# Antibody variants against a barstar domain-containing protein

The target was a barstar (barnase inhibitor) domain-containing protein from Actinomycetes.

Target sequence (residues named without a prefix): MTQLEFWPDYGAGPLWTEDGKAADLAVLGLPDRLVERLAVWNGQYAEEKVPLPGSGDAEWLREGVALLRRTREALGSSFQIVVTEPWWDEDPI

Starting antibody Fv (heavy chain H: and light chain L:, each numbered sequentially): VH: QITLKESGPTLVKPTQTLTLTCTVSGFSVRHYGVNWIRQPPGKALEWLGVIFGRGKTNYNAAFMSRLTITKDNSKNQVVLTMNNMDPVDTATYYCAREVHLTSSFFILYWGQGTLVTVSS VL: DIQMTQSPSSLSASVGDRVTITCKASQDISSLLAWYQQKPGKAPKLLIYDASSRFTGVPDRFSGSGYGTDFTFTISSLQPEDIATYFCQQDKSDPWTFGQGTKLEIK

In silico complex, binder last:
């Protein structure tokens, strides 16, 4: 079981390996359509998108939750994706 | 309001090259994938391919030897080129924008479609 | 490629009837299936995504269920405006593939 973290950020992400490096999405074997959407979505990240403070960007946050769910389905049981920020998943680490 | 519209010739002779243009408004082709899908008369829809917002293309293997999808971001246009047309390629051609919701990708926005007839 | 097999190919029913259409995927697609309505001469219209989620504005008489390979689409009480062809689509992998459709007619 390989552990990844879901964390959108400037310049890289949204998936990270345990050693803190950005995961290579193509090497993970994710479908091209999902890789494309993850990249475009992550490229929209800015600090005001998350609810710290305030409400963030509801549409962007909602899509982030959906992308995490699809990514878990695509990777299957070989990977565990952990979240630290409470708005991505109801079951953080 | 999001719209897509296919334009191009409606009659093509066998062996000729089909070129269709999808003109979109209400969203940017920089940010959303545009799919080409066709429907032969009375038959199932066939997915031809997609050009993603960042420019990567993915083609249905059954068509990839003669299919090219390109785009012009500044004009908000996506272009389908299909070489060596045959009468079996007679179909209504759609351009369509996918959306992503929950964990699904699906087509929400379709062009009106254009019937392309291939005959001598 | 993932093949979608849809049944029946045509169906005739009366207003008020319960209508059921099925799609079977050639391999596991989890819940990654959409249902579309297509009227003659028109582009398809999305009804159901993610197997069971009704898209905004779609009447609640339309529903979907299933997981894995076997999926069901139901119209609980058929209305005259529901005359159309209905088909499924998997979005598990490219190429996206579609069921051949079910032509629904009113008796």
């Amino acid at each position: 079981m390989t552990q990844l973290e879901f964390w959108p950020d400037y310049g890289a992400g949204p998936l990270w390996t345990e050693d803190g490096k950005a995961a290579d999405l193509a090497v993970l074997g994710l479908p091209d359509r999902l890789v494309e959407r993850l990249a475009v979505w992550n490229g929209q990240y800015a600090e005001e998108k998350v609810p710290l403070p305030g409400s963030g960007d509801a549409e962007w946050l909602r899509e982030g939750v959906a992308l995490l769910r699809r990514t878990r389905e695509a990777l299957g049981s070989s990977f565990q994706i952990v979240v630290t920020e409470p708005w991505w998943d109801e079951d953080p680490i | 309001q999001i719209t897509l519209k296919e334009s191009g010739p409606t009659l093509v002779k066998p062996t000729q090259t089909l070129t269709l243009t999808c003109t979109v408004s209400g969203f940017s082709v920089r940010h959303y994938g545009v799919n080409w899908i066709r429907q032969p008369p009375g038959k199932a829809l066939e997915w031809l391919g997609v050009i993603f917002g960042r420019g990567k293309t993915n083609y249905n293997a059954a068509f990839m030897s003669r299919l090219t999808i390109t785009k012009d971001n500044s004009k908000n246009q996506v272009v389908l080129t299909m070489n060596n047309m045959d009468p079996v390629d007679t179909a209504t051609y759609y351009c369509a924008r996918e959306v992503h919701l929950t964990s699904s990708f699906f087509i929400l926005y379709w062009g009106q479609g254009t019937l392309v007839t291939v005959s001598s | 490629d993932i093949q979608m097999t849809q049944s029946p190919s045509s169906l005739s029913a009366s207003v008020g009837d319960r209508v059921t259409i099925t799609c079977k995927a050639s391999q596991d697609i989890s819940s990654l299936l959409a249902w579309y309505q297509q009227k003659p001469g028109k582009a398809p219209k999305l009804l159901i995504y993610d197997a069971s989620s009704r898209f905004t504005g779609v009447p609640d008489r339309f529903s979907g269920s299933g997981y894995g390979t076997d999926f069901t689409f139901t119209i609980s009480s058929l209305q005259p405006e529901d005359i159309a062809t209905y088909f499924c689509q998997q979005d598990k992998s490219d190429p996206w593939t579609f069921g051949q459709g079910t032509k629904l007619e009113i008796k």

All structures here were computed, and every statement about binding is a prediction drawn from a modelled interface, not a measurement.

## Step 1: H:Arg54→Tyr

The change H:Arg54→Tyr in CDR-H2 greatly reduced predicted binding relative to the starting design, which served as the reference, the best design so far. The arginine had formed a salt bridge and a backbone hydrogen bond with the target's Glu36, and lay against Glu36, Ala39 and Val40 along a helix.

Tyrosine cannot supply a positive partner for glutamate, so loss of the charge pair was a plausible cause. The variant could not be placed reliably on the target, leaving its new contacts unknown.

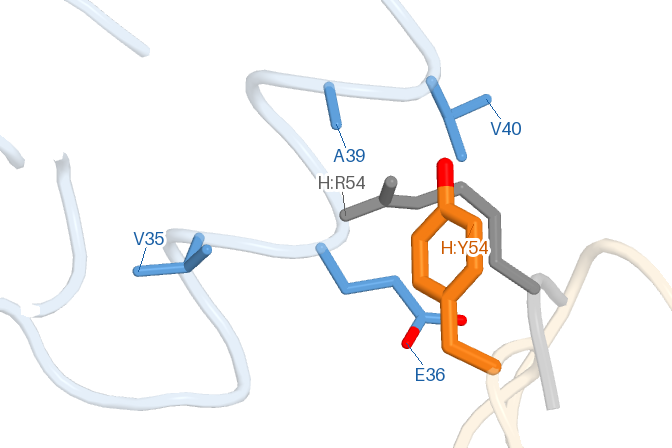
H:Arg54→Tyr is shown with the old side chain in gray, the new one in orange, and target residues Val35, Glu36, Ala39 and Val40 in blue. Dashes in these pictures mark polar contacts in a single prediction; the text counts only contacts that most of the models share.

## Step 2: H:Phe105→Ala

With H:Phe105→Ala in CDR-H3, the modelled interface deteriorated severely. The phenylalanine had rested against the target's Arg33, Arg37 and Arg70. Although arginine is charged, its hydrocarbon stem and flat guanidinium group both make good surfaces for an aromatic ring. Alanine's methyl group probably left this space poorly filled, though there was no dependable model of the complex to confirm it.

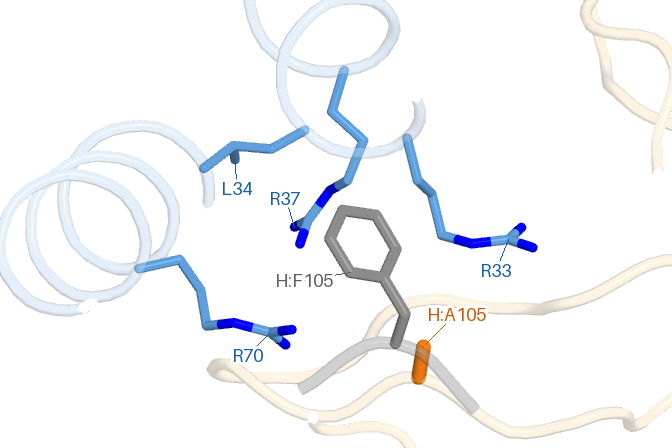
H:Phe105→Ala is shown with target residues Arg33, Leu34, Arg37 and Arg70.

## Step 3: H:Thr102→Asn and H:Phe105→Ile

A variant combining H:Thr102→Asn and H:Phe105→Ile, both in CDR-H3, was expected to be a much weaker binder. The threonine had only grazed Ala66 and Arg69, whereas the phenylalanine had been nestled among arginines. That made the ring the likelier loss, but the variant's placement was uncertain, and this step alone could not separate the changes.

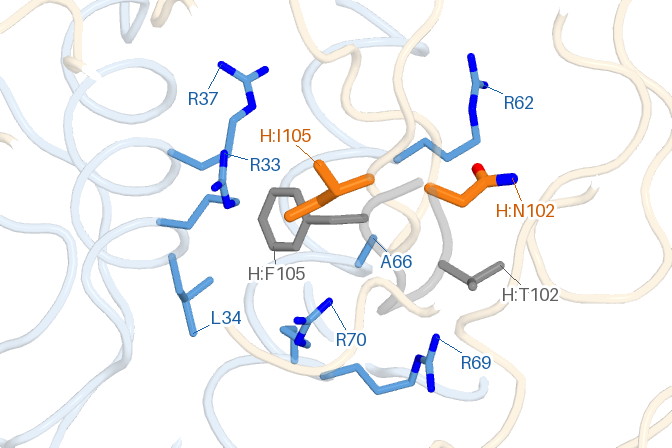
H:Thr102→Asn and H:Phe105→Ile appear with target residues including Arg33, Arg37, Ala66, Arg69 and Arg70.

## Step 4: H:Phe105→Ile

Made alone, H:Phe105→Ile sharply reduced predicted binding and gave no trustworthy bound structure. The isoleucine was therefore sufficient to account for step 3. It is hydrophobic like phenylalanine, but shorter and branched near the backbone. Among the neighbours it had in this reference, it perhaps could not cover the arginine surfaces that the ring had reached.

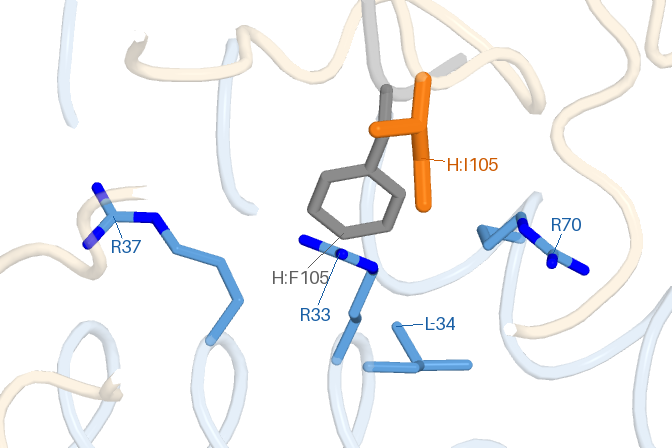
H:Phe105→Ile is drawn beside target residues Arg33, Leu34, Arg37 and Arg70.

## Step 5: H:Asn35→Leu and H:Phe52→Leu

Pairing H:Asn35→Leu in CDR-H1 with H:Phe52→Leu in CDR-H2 made the modelled interface deteriorate badly. The asparagine had hydrogen-bonded to Arg33, and the phenylalanine had covered Asp32, Arg33 and Glu36. A leucine side chain offers neither a hydrogen-bonding group nor an aromatic face. Either loss could have loosened the hold on Arg33, but the new arrangement was too uncertain to inspect.

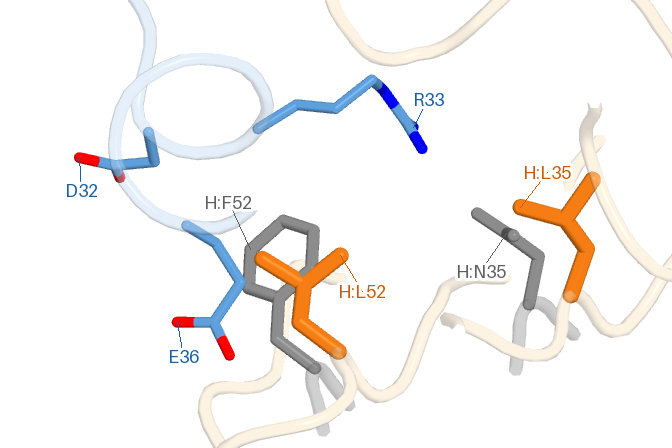
H:Asn35→Leu and H:Phe52→Leu are shown with target residues Asp32, Arg33 and Glu36.

## Step 6: H:Gly53→Tyr and H:Lys56→Asn

After the CDR-H2 changes H:Gly53→Tyr and H:Lys56→Asn, predicted binding was greatly reduced. The glycine had made a backbone hydrogen bond with Glu36, while the lysine had leaned on Asp32 and formed a salt bridge with it. Neutral asparagine gives up that charge pair, and tyrosine can crowd or reshape a loop built around glycine. With no reliable complex, both explanations remained open.

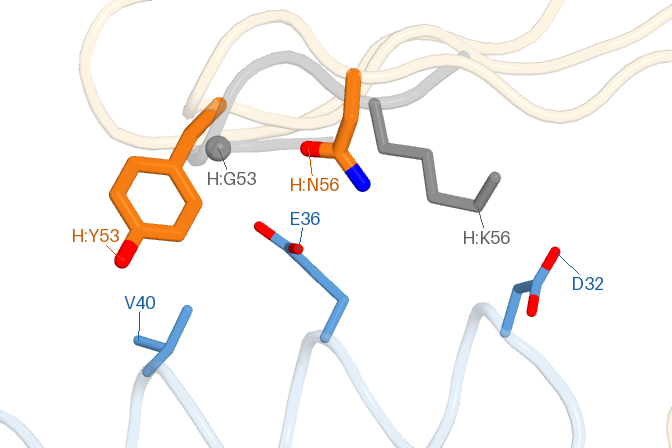
H:Gly53→Tyr and H:Lys56→Asn appear beside target residues Asp32, Glu36 and Val40.

## Step 7: H:Thr102→Asp and H:Phe105→Ser

The CDR-H3 pair H:Thr102→Asp and H:Phe105→Ser was expected to give a weaker binder, though the loss was smaller than in the earlier steps. Serine is too small to reproduce the ring's packing against Arg33, Arg37 and Arg70. An aspartate near Arg69, which the threonine had brushed, might have offered some compensating attraction, but the binding geometry was unresolved.

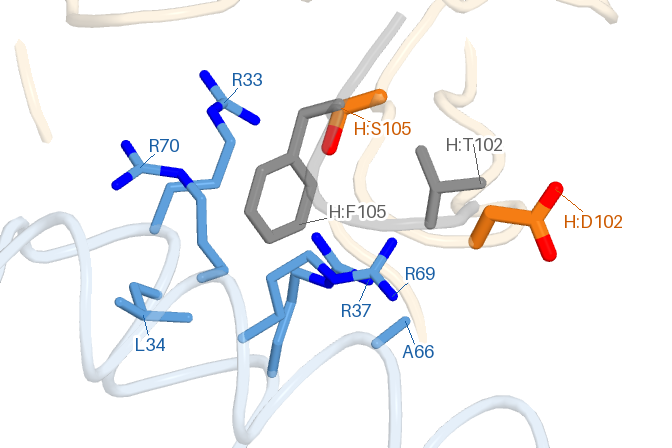
H:Thr102→Asp and H:Phe105→Ser are drawn with target residues Arg33, Leu34, Arg37, Ala66, Arg69 and Arg70.

## Step 8: H:Ser103→Lys and H:Phe105→His

When H:Ser103→Lys and H:Phe105→His were made together in CDR-H3, the modelled interface deteriorated greatly. The serine had touched Arg69 and Arg70, with a backbone hydrogen bond to the latter. Lysine brought a positive charge to that basic patch, and histidine replaced the phenyl ring with a smaller, more polar one. The earlier losses at H:105 cast suspicion on the histidine, but the changes were not separated and no convincing complex emerged.

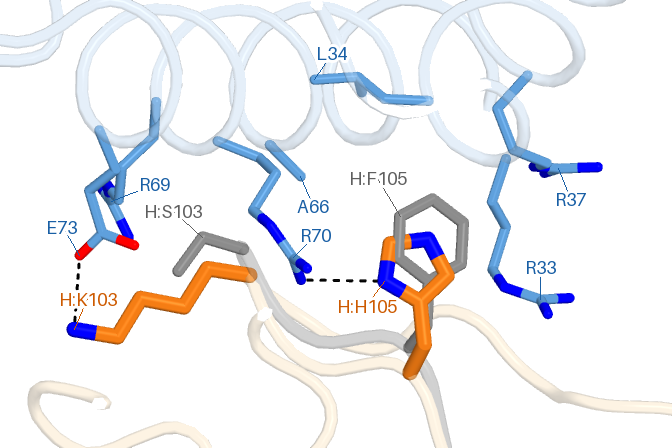
H:Ser103→Lys and H:Phe105→His are shown with target residues including Arg33, Arg37, Arg69, Arg70 and Glu73.

## Step 9: H:Phe105→Asp

On its own, H:Phe105→Asp reduced predicted binding, although less than alanine or isoleucine had. A carboxylate could plausibly attract the arginines that had surrounded the ring, recovering part of what was lost in packing. The variant had no well-defined position on the target, so no new salt bridge could be claimed.

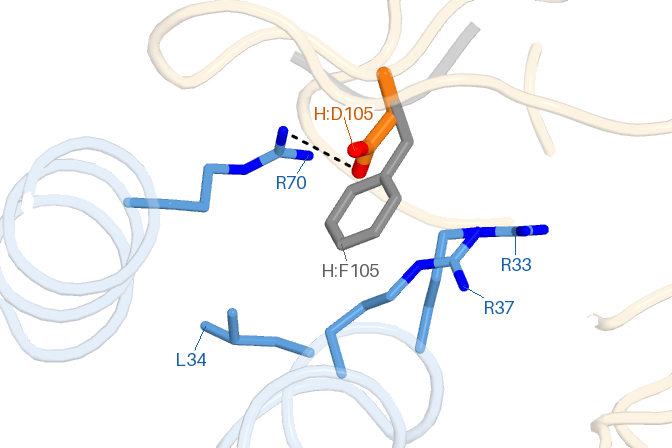
H:Phe105→Asp appears with target residues Arg33, Leu34, Arg37 and Arg70.

## Step 10: H:Val50→Glu and H:Phe52→His

With H:Val50→Glu and H:Phe52→His in CDR-H2, the antibody was expected to be a far weaker binder. The valine had made only glancing contact with Arg33, next to the phenylalanine's packing on Asp32, Arg33 and Glu36. Glutamate near arginine looks attractive, but burying a charge is costly unless it pairs well. This variant also shared the loss of H:Phe52 with step 5. Its bound structure was too uncertain to support either explanation over the other.

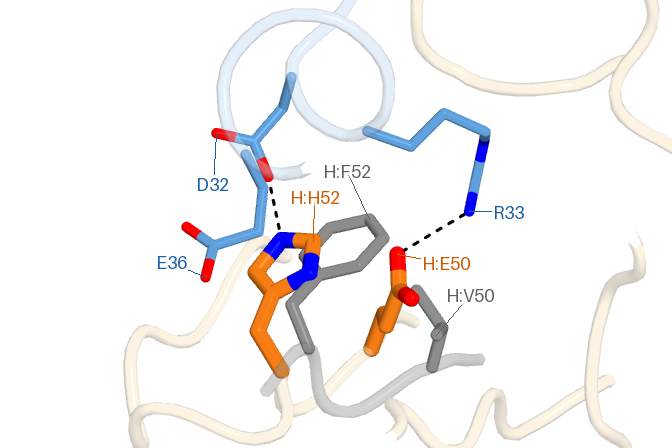
H:Val50→Glu and H:Phe52→His are drawn beside target residues Asp32, Arg33 and Glu36.

## Step 11: H:Ser103→Arg and L:Ser31→Asn

Combining H:Ser103→Arg in CDR-H3 with L:Ser31→Asn in CDR-L1 left predicted binding essentially unchanged. The arginine kept the backbone hydrogen bond to Arg70 and gained a salt bridge with Glu73, but it lost the packing on Arg70 and lay against the like-charged Arg69.

The light-chain serine had skimmed Glu73, whereas asparagine made no consistent contact. Elsewhere, H:Gly53 and H:Arg54 lost their backbone hydrogen bonds to Glu36. Gains and losses apparently cancelled, and the starting design remained the reference.

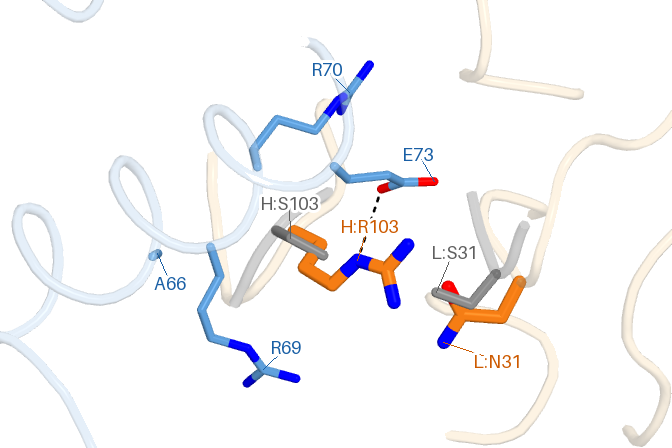
H:Ser103→Arg and L:Ser31→Asn are shown with target residues Ala66, Arg69, Arg70 and Glu73.

## Step 12: H:Gly53→Tyr and H:Ser103→Arg

When H:Gly53→Tyr accompanied H:Ser103→Arg, the modelled interface deteriorated severely, and no new contacts could be assigned with confidence. The arginine had been tolerated in step 11, whereas both variants carrying H:Tyr53 fared very poorly. This suggested that a bulky ring did not fit where glycine had approached Glu36, although the tyrosine was never tested alone.

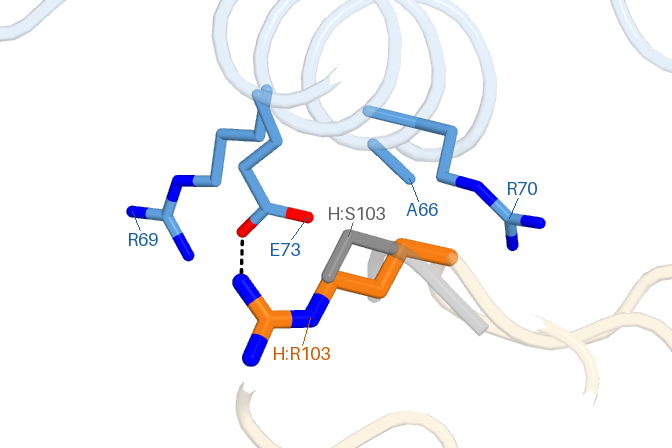
H:Ser103→Arg appears beside target residues Ala66, Arg69, Arg70 and Glu73.

## Step 13: H:His31→Asp and H:Thr102→Asn

Together, H:His31→Asp in CDR-H1 and H:Thr102→Asn in CDR-H3 greatly improved predicted binding, and both were carried into a new reference. The histidine had made a backbone hydrogen bond with Arg37, while the aspartate only brushed Arg37 and Val40. The asparagine, like the threonine before it, scarcely reached Ala66 and Arg69.

Elsewhere, H:His100 gained packing against Arg37 and Glu63 and a hydrogen bond to Glu63. H:Gly53 lost its backbone hydrogen bond to Glu36, and H:Ser103 its packing on Arg69. The changed residues' own contacts did not explain so large a gain. Longer-range attraction between aspartate and the arginine-rich site, or a resettling of CDR-H3, may have contributed.

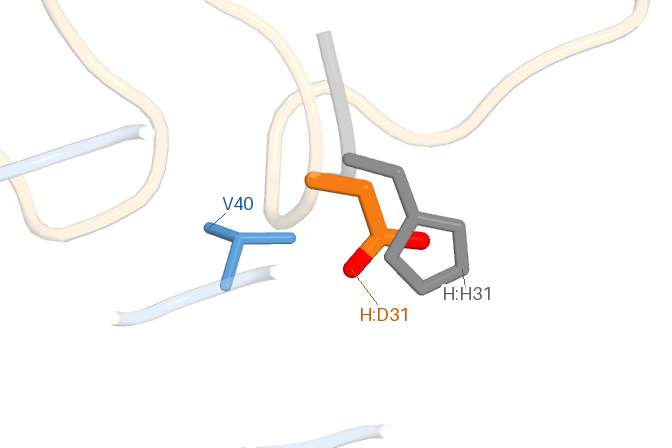
H:His31→Asp is shown with target residue Val40.

## Step 14: H:His100→Tyr and H:Phe105→Ile

With H:His100→Tyr and H:Phe105→Ile in CDR-H3, the modelled interface improved, and this variant became the reference. The histidine had contacted Arg37, Glu63, Ala66 and Leu67. Tyrosine kept Arg37 and Leu67 but gave up the hydrogen bond to Glu63. Isoleucine retained the phenylalanine's contacts with Arg33 and Arg70, but not Arg37.

Arg37 instead gained packing from H:Tyr32 and a backbone hydrogen bond with H:Asp31, while H:Arg54 settled against Val40. Packing was lost between H:Glu98 and Arg33 and between L:Leu32 and Arg70, as was a hydrogen bond from H:Ser103 to the backbone of Ala66.

The same isoleucine had been very damaging in step 4, so its effect appeared to depend on its surroundings. Once other residues covered Arg37, a ring at H:105 may have mattered less. That did not show that isoleucine itself helped.

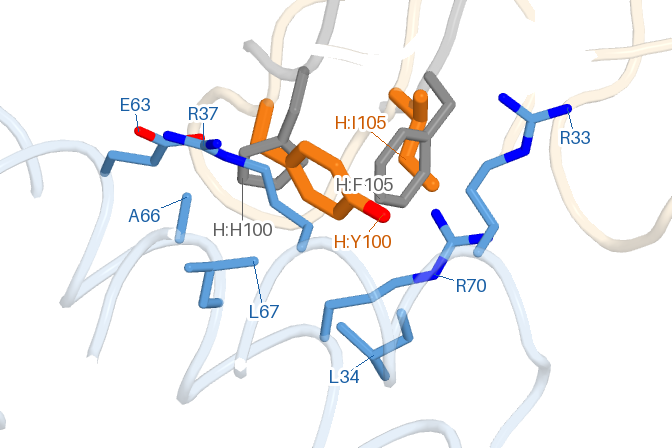
H:His100→Tyr and H:Phe105→Ile are drawn with target residues including Arg33, Arg37, Glu63, Leu67 and Arg70.

## Step 15: H:Ser103→Lys

The single CDR-H3 change H:Ser103→Lys was expected to give a stronger binder, and it was kept in the reference. In the preceding design, the serine had rested against Arg69 and made a backbone hydrogen bond with Arg70. Lysine preserved both and extended to lie against Glu73.

Its length and charge probably suited this acidic neighbour, although no salt bridge was seen. Arginine had also reached Glu73 in step 11 without a net gain, but in a different background and with its charge close to Arg69. The result also strengthened the suspicion that histidine had caused the loss in step 8.

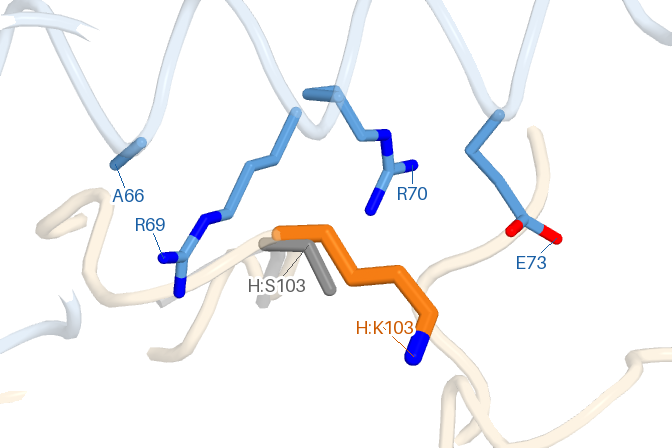
H:Ser103→Lys appears with target residues Ala66, Arg69, Arg70 and Glu73.

## Step 16: H:Lys56→Arg and H:Ser104→Gly

After H:Lys56→Arg in CDR-H2 and H:Ser104→Gly in CDR-H3, predicted binding was about unchanged, and neither was carried forward. Arginine reproduced the lysine's salt bridge with Asp32 and its packing against Asp32 and Glu36. Glycine, like serine, only grazed Arg70. H:Lys103 gained a salt bridge with Glu73, while H:Tyr100 lost a contact with Leu34. Either long, positive side chain thus seemed adequate at H:56.

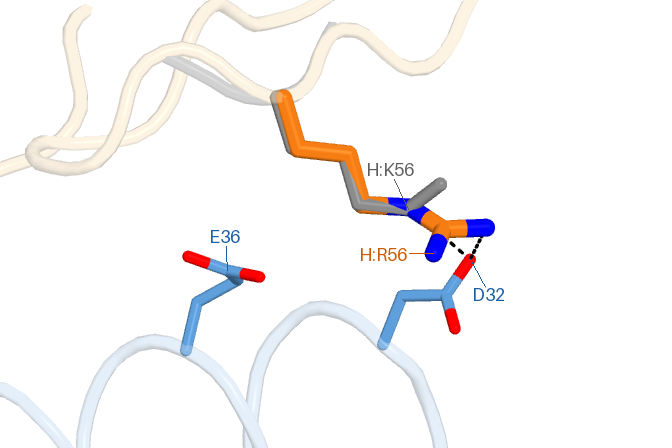
H:Lys56→Arg is shown beside target residues Asp32 and Glu36.

## The final design

The best design overall came from step 15 and was expected to be a much stronger binder than the start. It carried H:His31→Asp, H:His100→Tyr, H:Thr102→Asn, H:Ser103→Lys and H:Phe105→Ile, and its interface was modelled with confidence.

Final sequence: VH: QITLKESGPTLVKPTQTLTLTCTVSGFSVRDYGVNWIRQPPGKALEWLGVIFGRGKTNYNAAFMSRLTITKDNSKNQVVLTMNNMDPVDTATYYCAREVYLNKSIFILYWGQGTLVTVSS VL: DIQMTQSPSSLSASVGDRVTITCKASQDISSLLAWYQQKPGKAPKLLIYDASSRFTGVPDRFSGSGYGTDFTFTISSLQPEDIATYFCQQDKSDPWTFGQGTKLEIK

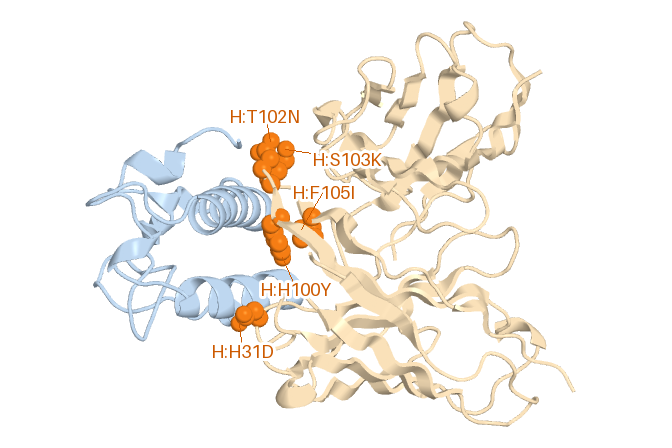
The whole final complex is shown with the target in pale blue, the binder in pale orange, and side chains that differ from the start as orange spheres.

## What this target wants from a binder

The predictions favored matching this helical surface charge by charge. Its acidic residues suited long, positive side chains, with H:Arg54 at Glu36, lysine or arginine at H:56 facing Asp32, and H:Lys103 beside Glu73. Its arginines had acidic partners in the final model, with H:Glu98 and L:Asp94 at Arg33 and L:Asp91 at Arg70, although these positions were never varied.

The predictions also favored covering those arginines with aromatic or hydrophobic side chains. H:Phe52 and L:Trp96 lay against Arg33, H:Tyr32 and H:Tyr100 against Arg37, and H:Tyr100 and H:Ile105 against Arg70. Hydrogen bonds linked H:Asn35 to Arg33 and H:Asn102 to Arg69, and a backbone hydrogen bond joined H:Asp31 and Arg37. H:Asp31 with H:Asn102, and H:Tyr100 with H:Ile105, were supported only as pairs.

The predictions argued against replacing H:Arg54 with tyrosine, and against removing the ring at H:105 without other cover for Arg37. On the less direct evidence of paired changes, they also disfavored bulk at H:Gly53, replacement of H:Phe52, a new charge at H:Val50, and loss of the polar contacts made by H:Asn35 and H:Lys56.